# Designing a minibinder against Ureaplasma YbeY

The target was the rRNA maturation RNase YbeY from Ureaplasma.

Target sequence: MIYSLYNQSADFNLSKYEPLIKMLIETIEAHLKLPSDRIFELFFVDDDEIREINFNYREKDAITDVVSLESDPSHFSPILGEVYVCVPQTQRQAITYQHSFKRELCFLITHGILHLLGYDHLTTKDEQVMFGLQEEILNKLGITRHE

Starting minibinder: MLSEQEIEMLFKIAEFAYEEYLKRVEEEGEATEEIFEEFIEELLKLLISYLILVAKRRARREKR

A model of the two together, with the target as the first chain:
Amino acid sequence: MIYSLYNQSADFNLSKYEPLIKMLIETIEAHLKLPSDRIFELFFVDDDEIREINFNYREKDAITDVVSLESDPSHFSPILGEVYVCVPQTQRQAITYQHSFKRELCFLITHGILHLLGYDHLTTKDEQVMFGLQEEILNKLGITRHE
Amino acid sequence: MLSEQEIEMLFKIAEFAYEEYLKRVEEEGEATEEIFEEFIEELLKLLISYLILVAKRRARREKR
């Protein structure tokens, strides 16, 4: 996959996590057997930015954890789109779910990328498939629910 | 205009397309005109598609 990481979160140390994020993206590509020409951008943002994106894209004036903006819903283009991850919300969810920040960050990045690839959760079966893929990918990295 | 990160992405795309070209040359045993044309077409399609994404992102941000 061809990608860039954008740190727009004030207190986030992206450089600390870049090796892990690279390994995660490589694991996703290998696990799903993706064509290597897929292009996306990953943005790390704060509460105000994600709230604004969520309002503009989903018409919801609320903080959320991740927003995926698909470039081409028909999936003909190698350009997948953009993933926006809210770092403060990731931190809050890590505490709530009793996970490490590392675990929650990887989970949300994976979730956002799967949405760009056309996975969704319109049905309970679709949710189970998507959740299963997320767990398989994290397990390959040695990142489990209990860490 | 384009940010440093957006320019870096253009270079990543160009490097990818060129590496795919080199693989095709290796597979065929020579650099034919057809393989070179395929490279140029892929390169242009990827670069234009990315610049369209950038333009759409900027249009969204201007409406905020």

All structures and outcomes here come from computational prediction, and real binding may differ.

## Methionine 9 to lysine, isoleucine 13 to alanine

This variant scored far below the starting design, the initial reference. In the binder's first helix, Met9 had rested on the target's Ile2, Tyr3 and Ser4, and Ile13 on its Ile39. The model could not place the variant reliably, but adding charge and removing bulk probably suited this greasy strand surface poorly.

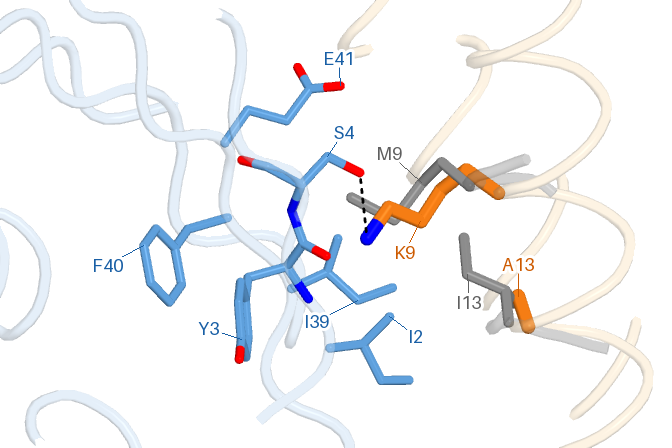
Methionine 9 to lysine and isoleucine 13 to alanine near target Ile2, Tyr3 and Ile39, with old side chains gray, new ones orange and target residues blue. In every panel, a dashed line is a polar contact in that particular model; the discussion ignores those that don't recur across predictions.

## Arginine 57 to alanine, arginine 60 to isoleucine

Predicted binding fell steeply. From the binder's second helix, Arg57 had formed a salt bridge with the target's Glu41, and Arg60 with its Glu82. No dependable binding position emerged without them, suggesting that these acidic strand residues needed positive partners.

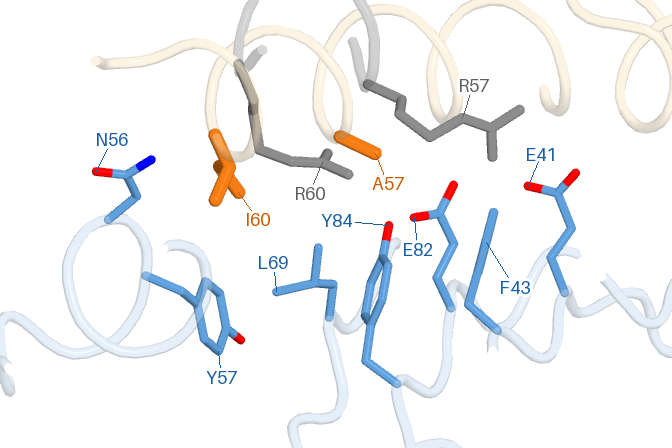
Arginine 57 to alanine and arginine 60 to isoleucine, with target Glu41, Phe43 and Glu82.

## Glutamate 6 to lysine, glutamate 20 to phenylalanine

The pair was predicted to diminish binding greatly, and the placement again became uncertain. In the first helix, Glu6 had only grazed the target's Tyr6 and Glu20 had no lasting contact, so the contacts did not explain the loss.

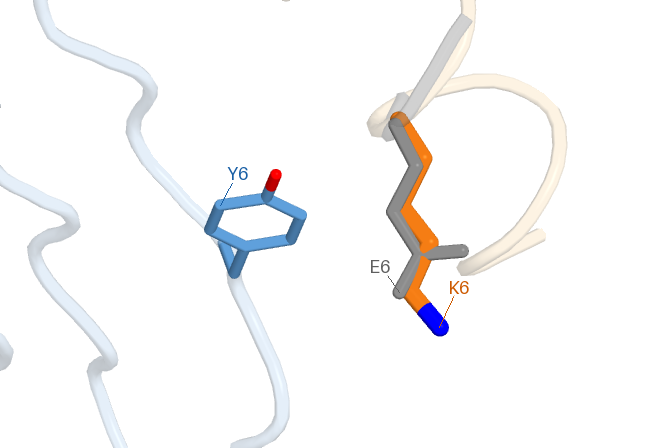
Glutamate 6 to lysine beside target Tyr6.

## Lysine 12 to serine, leucine 53 to tyrosine

This variant scored about level with the reference and was not kept. Ser12, in the first helix, lost lysine's hydrogen bond to the target's Tyr3 backbone. Tyr53, in the second, preserved leucine's packing on the target's Glu41, Ile79 and Gly81 and added hydrogen bonds to Glu41 and Glu82. Loss and gain may have cancelled.

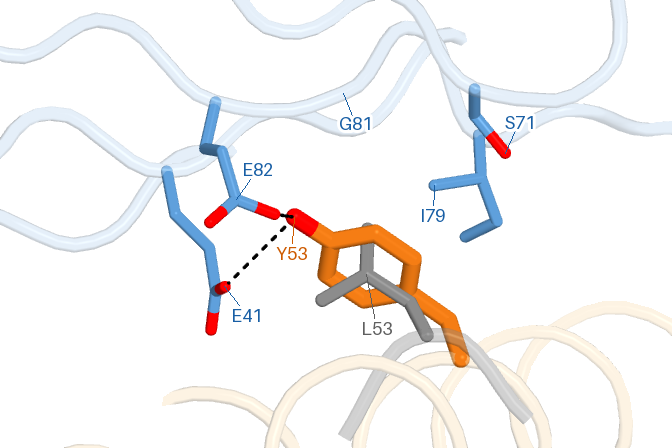
Leucine 53 to tyrosine among target Glu41, Ile79, Gly81 and Glu82.

## Methionine 9 to leucine, phenylalanine 16 to tryptophan, arginine 64 to glutamine

Together these were predicted to boost binding, and the variant became the reference. Leu9 kept methionine's contacts and also reached the target's Glu41. Trp16, further along the first helix, lay on the target's Ile2, Ser36 and Asp37 as phenylalanine had, adding a hydrogen bond to Ser36. Terminal Gln64 gave up a salt bridge to the target's Glu52. The gains along the first helix plausibly outweighed that loss.

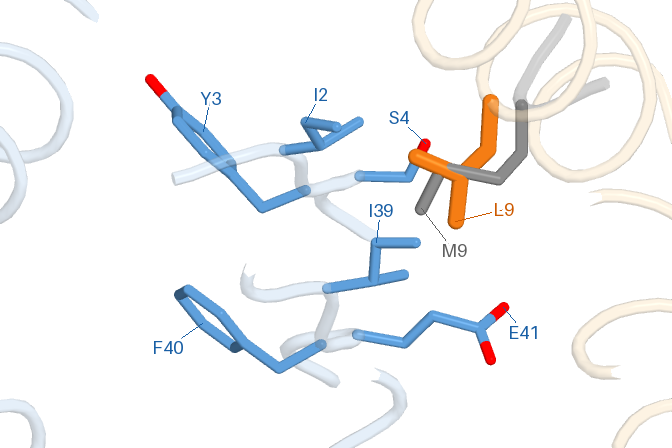
Methionine 9 to leucine against target Ile2, Tyr3, Ser4 and Glu41.

## Lysine 12 to methionine, leucine 53 to valine, arginine 60 to aspartate, glutamine 64 to tyrosine

The variant was predicted to bind more weakly. Met12 traded the backbone hydrogen bond for packing on the target's Ile2, and the shorter Val53 hardly reached its Ile79. Asp60 still touched the target's Tyr57 but lost the Glu82 salt bridge, bringing negative charge to an acidic region. Tyr64 exchanged the target's Glu52 for a hydrogen bond to Asn56, apparently too little compensation.

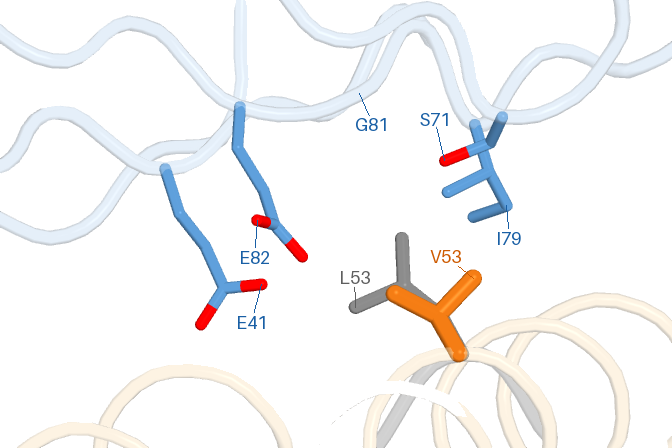
Leucine 53 to valine near target Ser71, Ile79 and Glu82.

## Glutamine 5 to asparagine, leucine 53 to phenylalanine

This pair scored above the reference and replaced it. Early in the first helix, Gln5 had contacted the target's Ser4 and Tyr6; Asn5 packed on Tyr6 and Phe43 and hydrogen-bonded to Glu41. Where Leu53 had rested only on the target's Ile79, Phe53 also covered Ser71 and Glu82. The broad ring may have filled this site better, though either substitution could have driven the gain.

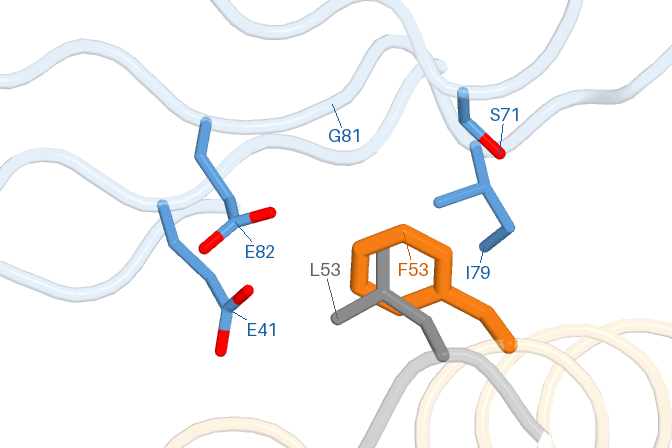
Leucine 53 to phenylalanine against target Ser71, Ile79 and Glu82.

## Methionine 1 to glycine, leucine 9 to methionine, leucine 44 to isoleucine, phenylalanine 53 to leucine

Much weaker binding was predicted. Binder positions 1 and 44 stayed clear of the target. Met9 lost the target's Glu41, while Leu53 kept its Ile79 and touched Gly81 but lost Ser71 and Glu82. The binder's Arg61 also lost a salt bridge to Glu82. Reduced packing at positions 9 and 53 seemed the likeliest cause.

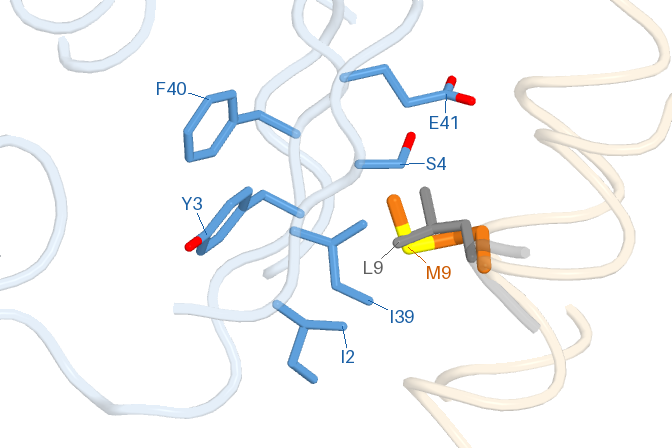
Leucine 9 to methionine near target Ile2, Ile39 and Glu41.

## Lysine 12 to aspartate, isoleucine 13 to methionine, arginine 57 to threonine, glutamine 64 to glycine

The result scored well below the reference. Asp12 lost the hydrogen bond to the target's Tyr3 backbone, and Thr57, short and neutral, gave up salt bridges to its Glu41 and Glu82. Those losses probably outweighed Met13 reaching the target's Ile2 as well as Ile39. Gly64 removed only a faint contact.

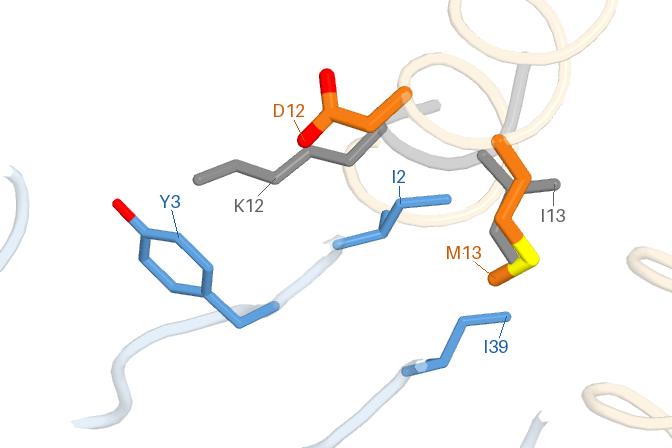
Isoleucine 13 to methionine and lysine 12 to aspartate beside target Ile2, Tyr3 and Ile39.

## Lysine 45 to tryptophan, arginine 58 to histidine

This variant was predicted to bind more tightly and became the reference. Neither second-helix residue had been in steady contact with the target, and His58 remained out of touch. Trp45, however, settled onto the target loop at Phe76, Ser77 and Pro78. Aromatic rings pack well against proline, making this new surface the likely source of the gain.

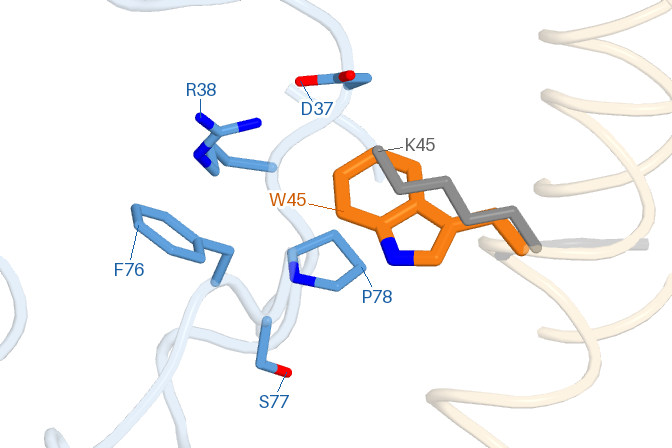
Lysine 45 to tryptophan at target Phe76, Ser77 and Pro78.

## Glutamate 28 to alanine, glutamate 42 to lysine

Predicted binding was essentially unchanged, so the reference stayed. Position 28, in the first helix, made no steady contact. In the second, Glu42 had sat near the target's like-charged Asp37, and Lys42 formed a salt bridge there instead. Exposed salt bridges often add little, since water competes for both charges.

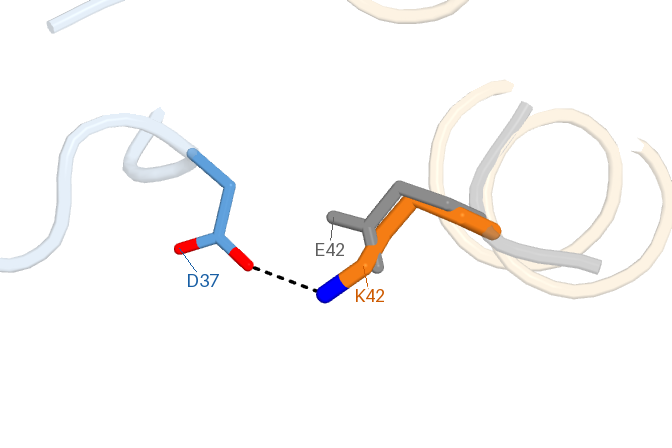
Glutamate 42 to lysine beside target Asp37.

## Phenylalanine 53 to glutamine, arginine 61 to glutamine

These substitutions were predicted to diminish binding sharply. Gln53 replaced packing on the target's Ile79 and Glu82 with a hydrogen bond to Glu82. Late in the second helix, Arg61 had held the target's Glu82 and Tyr84, whereas Gln61 bonded to its Gln8. The binder shifted, pulling Leu9 off the target's first strand. Neutral amides seemed poor stand-ins for a ring and a charge.

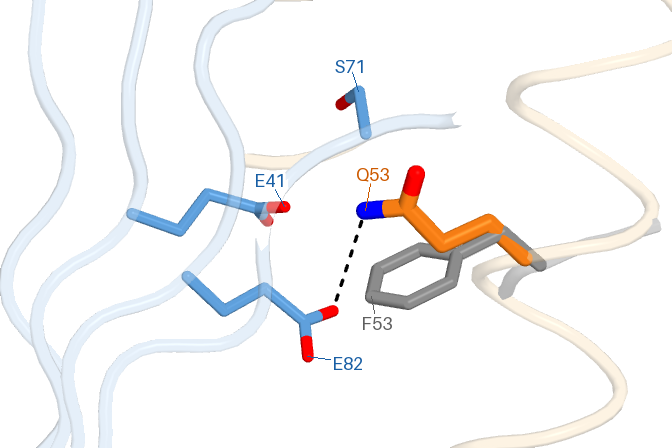
Phenylalanine 53 to glutamine near target Glu41, Ser71 and Glu82, with the old binder laid onto the new pose.

## Glutamate 8 to asparagine, leucine 46 to alanine

The variant landed far below the reference. First-helix position 8 had no steady contact before or after. Leu46, in the second helix, had spanned the target's Ile39 and Pro78, but alanine only brushed Ser77 and Pro78. The binder moved and Leu9 again left the target's first strand, suggesting that leucine's bulk had helped seat both helices.

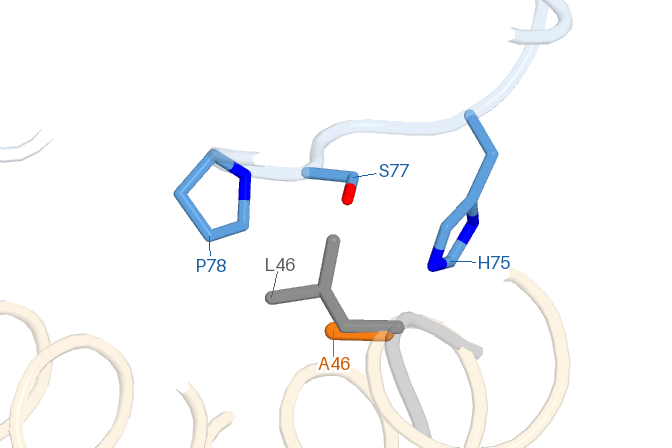
Leucine 46 to alanine near target Ser77 and Pro78, with the old binder laid onto the new pose.

## Asparagine 5 to tyrosine, tryptophan 16 to phenylalanine, glutamate 42 to lysine, glutamate 62 to alanine

Tighter binding was predicted, and all four were carried forward. Tyr5 exchanged hydrogen bonds to the target's Ser4 and Glu41 for packing across its Tyr6, Glu41 and Phe43. Phe16 kept tryptophan's packing without the bond to the target's Ser36, Lys42 paired with its Asp37, and Ala62 made no contact. Since Lys42 had shown no benefit in an earlier pairing, tyrosine's fit among aromatic neighbours was a plausible contributor, though it was not tested alone.

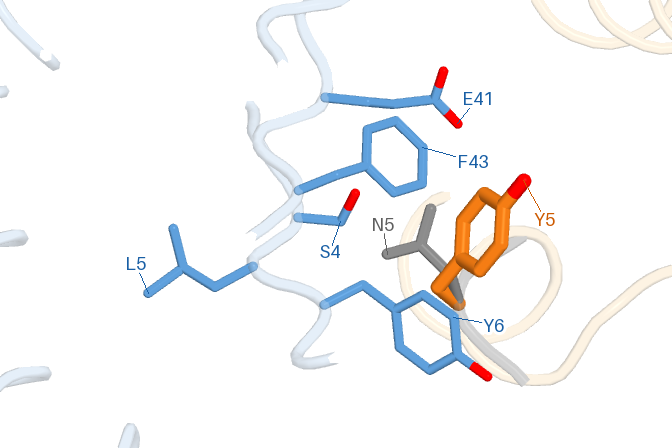
Asparagine 5 to tyrosine against target Tyr6, Glu41 and Phe43.

## Isoleucine 13 to phenylalanine, glutamate 20 to isoleucine, phenylalanine 53 to tyrosine, arginine 61 to methionine

This combination was predicted to bind far more weakly. Phe13 added contact with the target's Ile2, Tyr53 added a hydrogen bond to its Glu82, and Ile20 stayed off the interface. Met61, however, lost both the target's Glu82 and Tyr84, and the binder's Arg60 left the target's Tyr57. Losing that polar network may have mattered most, as tyrosine 53 had been tolerated in an earlier variant.

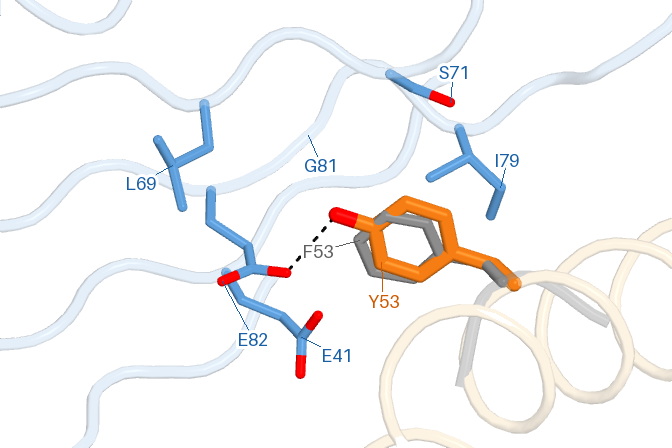
Phenylalanine 53 to tyrosine among target Ser71, Ile79 and Glu82.

## Leucine 9 to methionine, leucine 46 to valine, phenylalanine 53 to leucine

The predicted loss of binding was large. Met9 let go of the target's Ile2 and Glu41, Val46 of its Ile39, and Leu53 of its Ile79. All three substitutions remained hydrophobic, so shape and reach apparently mattered as well as greasiness.

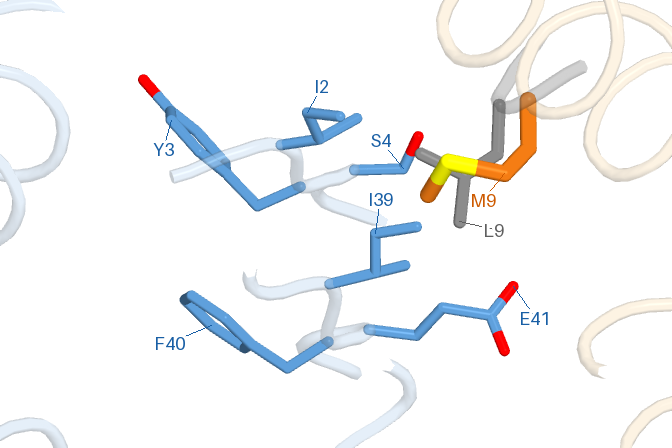
Leucine 9 to methionine near target Ile2, Ile39 and Glu41.

## Tyrosine 5 to methionine, tryptophan 45 to methionine

This variant scored below the reference. Met5 kept the target's Tyr6 and Phe43 but lost Glu41. Met45 kept its Pro78 but lost packing on Asp37 and a hydrogen bond to the Phe76 backbone. Flexible chains probably covered these surfaces less fully than flat rings.

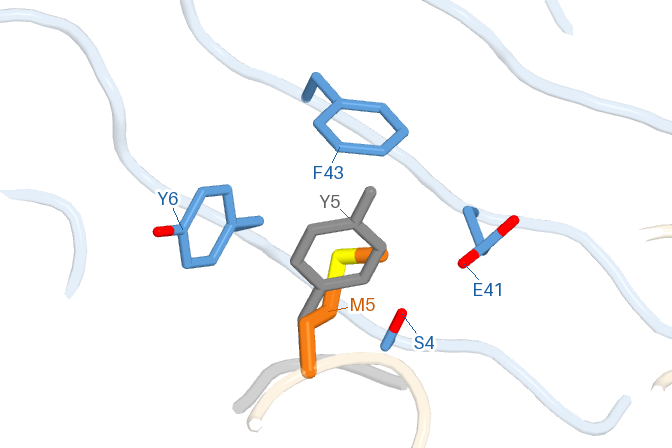
Tyrosine 5 to methionine beside target Tyr6, Glu41 and Phe43.

## The best design

The variant that introduced Tyr5 was the best overall, scoring far above the start with a confidently modelled interface. It differed from the start at Tyr5, Leu9, Lys42, Trp45, Phe53, His58, Ala62 and Gln64.

Final sequence: MLSEYEIELLFKIAEFAYEEYLKRVEEEGEATEEIFEEFIEKLLWLLISYLIFVAKRHARRAKQ

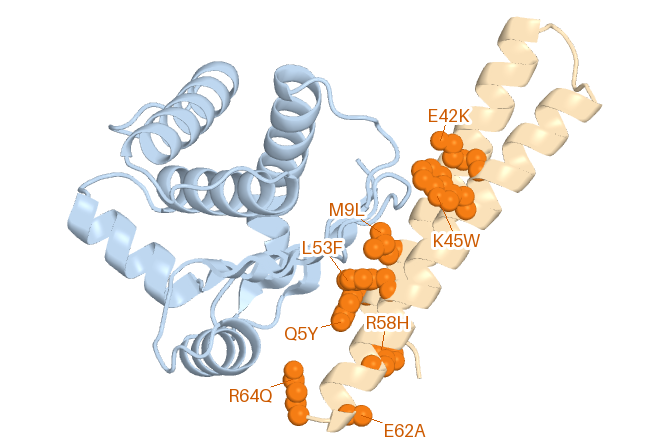
The whole final complex, with the target pale blue, the binder pale orange and side chains that differ from the start as orange spheres.

## What YbeY wants from a binder

Every variant combined substitutions, so individual preferences remain inferences. Along the binder's first helix, the predictions favored an aromatic at 5 against the target's Tyr6 and Phe43, leucine at 9 and isoleucine at 13 over its Ile2 and Ile39 patch, lysine at 12 for its Tyr3 backbone, and an aromatic at 16.

Along the second helix, they favored tryptophan at 45, leucine at 46 and phenylalanine at 53 around the target's Pro78 and Ile79, followed by arginines at 57, 60 and 61 facing its Glu41 and Glu82. Lysine at 42 was acceptable without a clear benefit of its own.

The predictions argued against shrinking residues 46 or 53, putting charge into the hydrophobic patch, and replacing the three arginines with neutral or acidic side chains.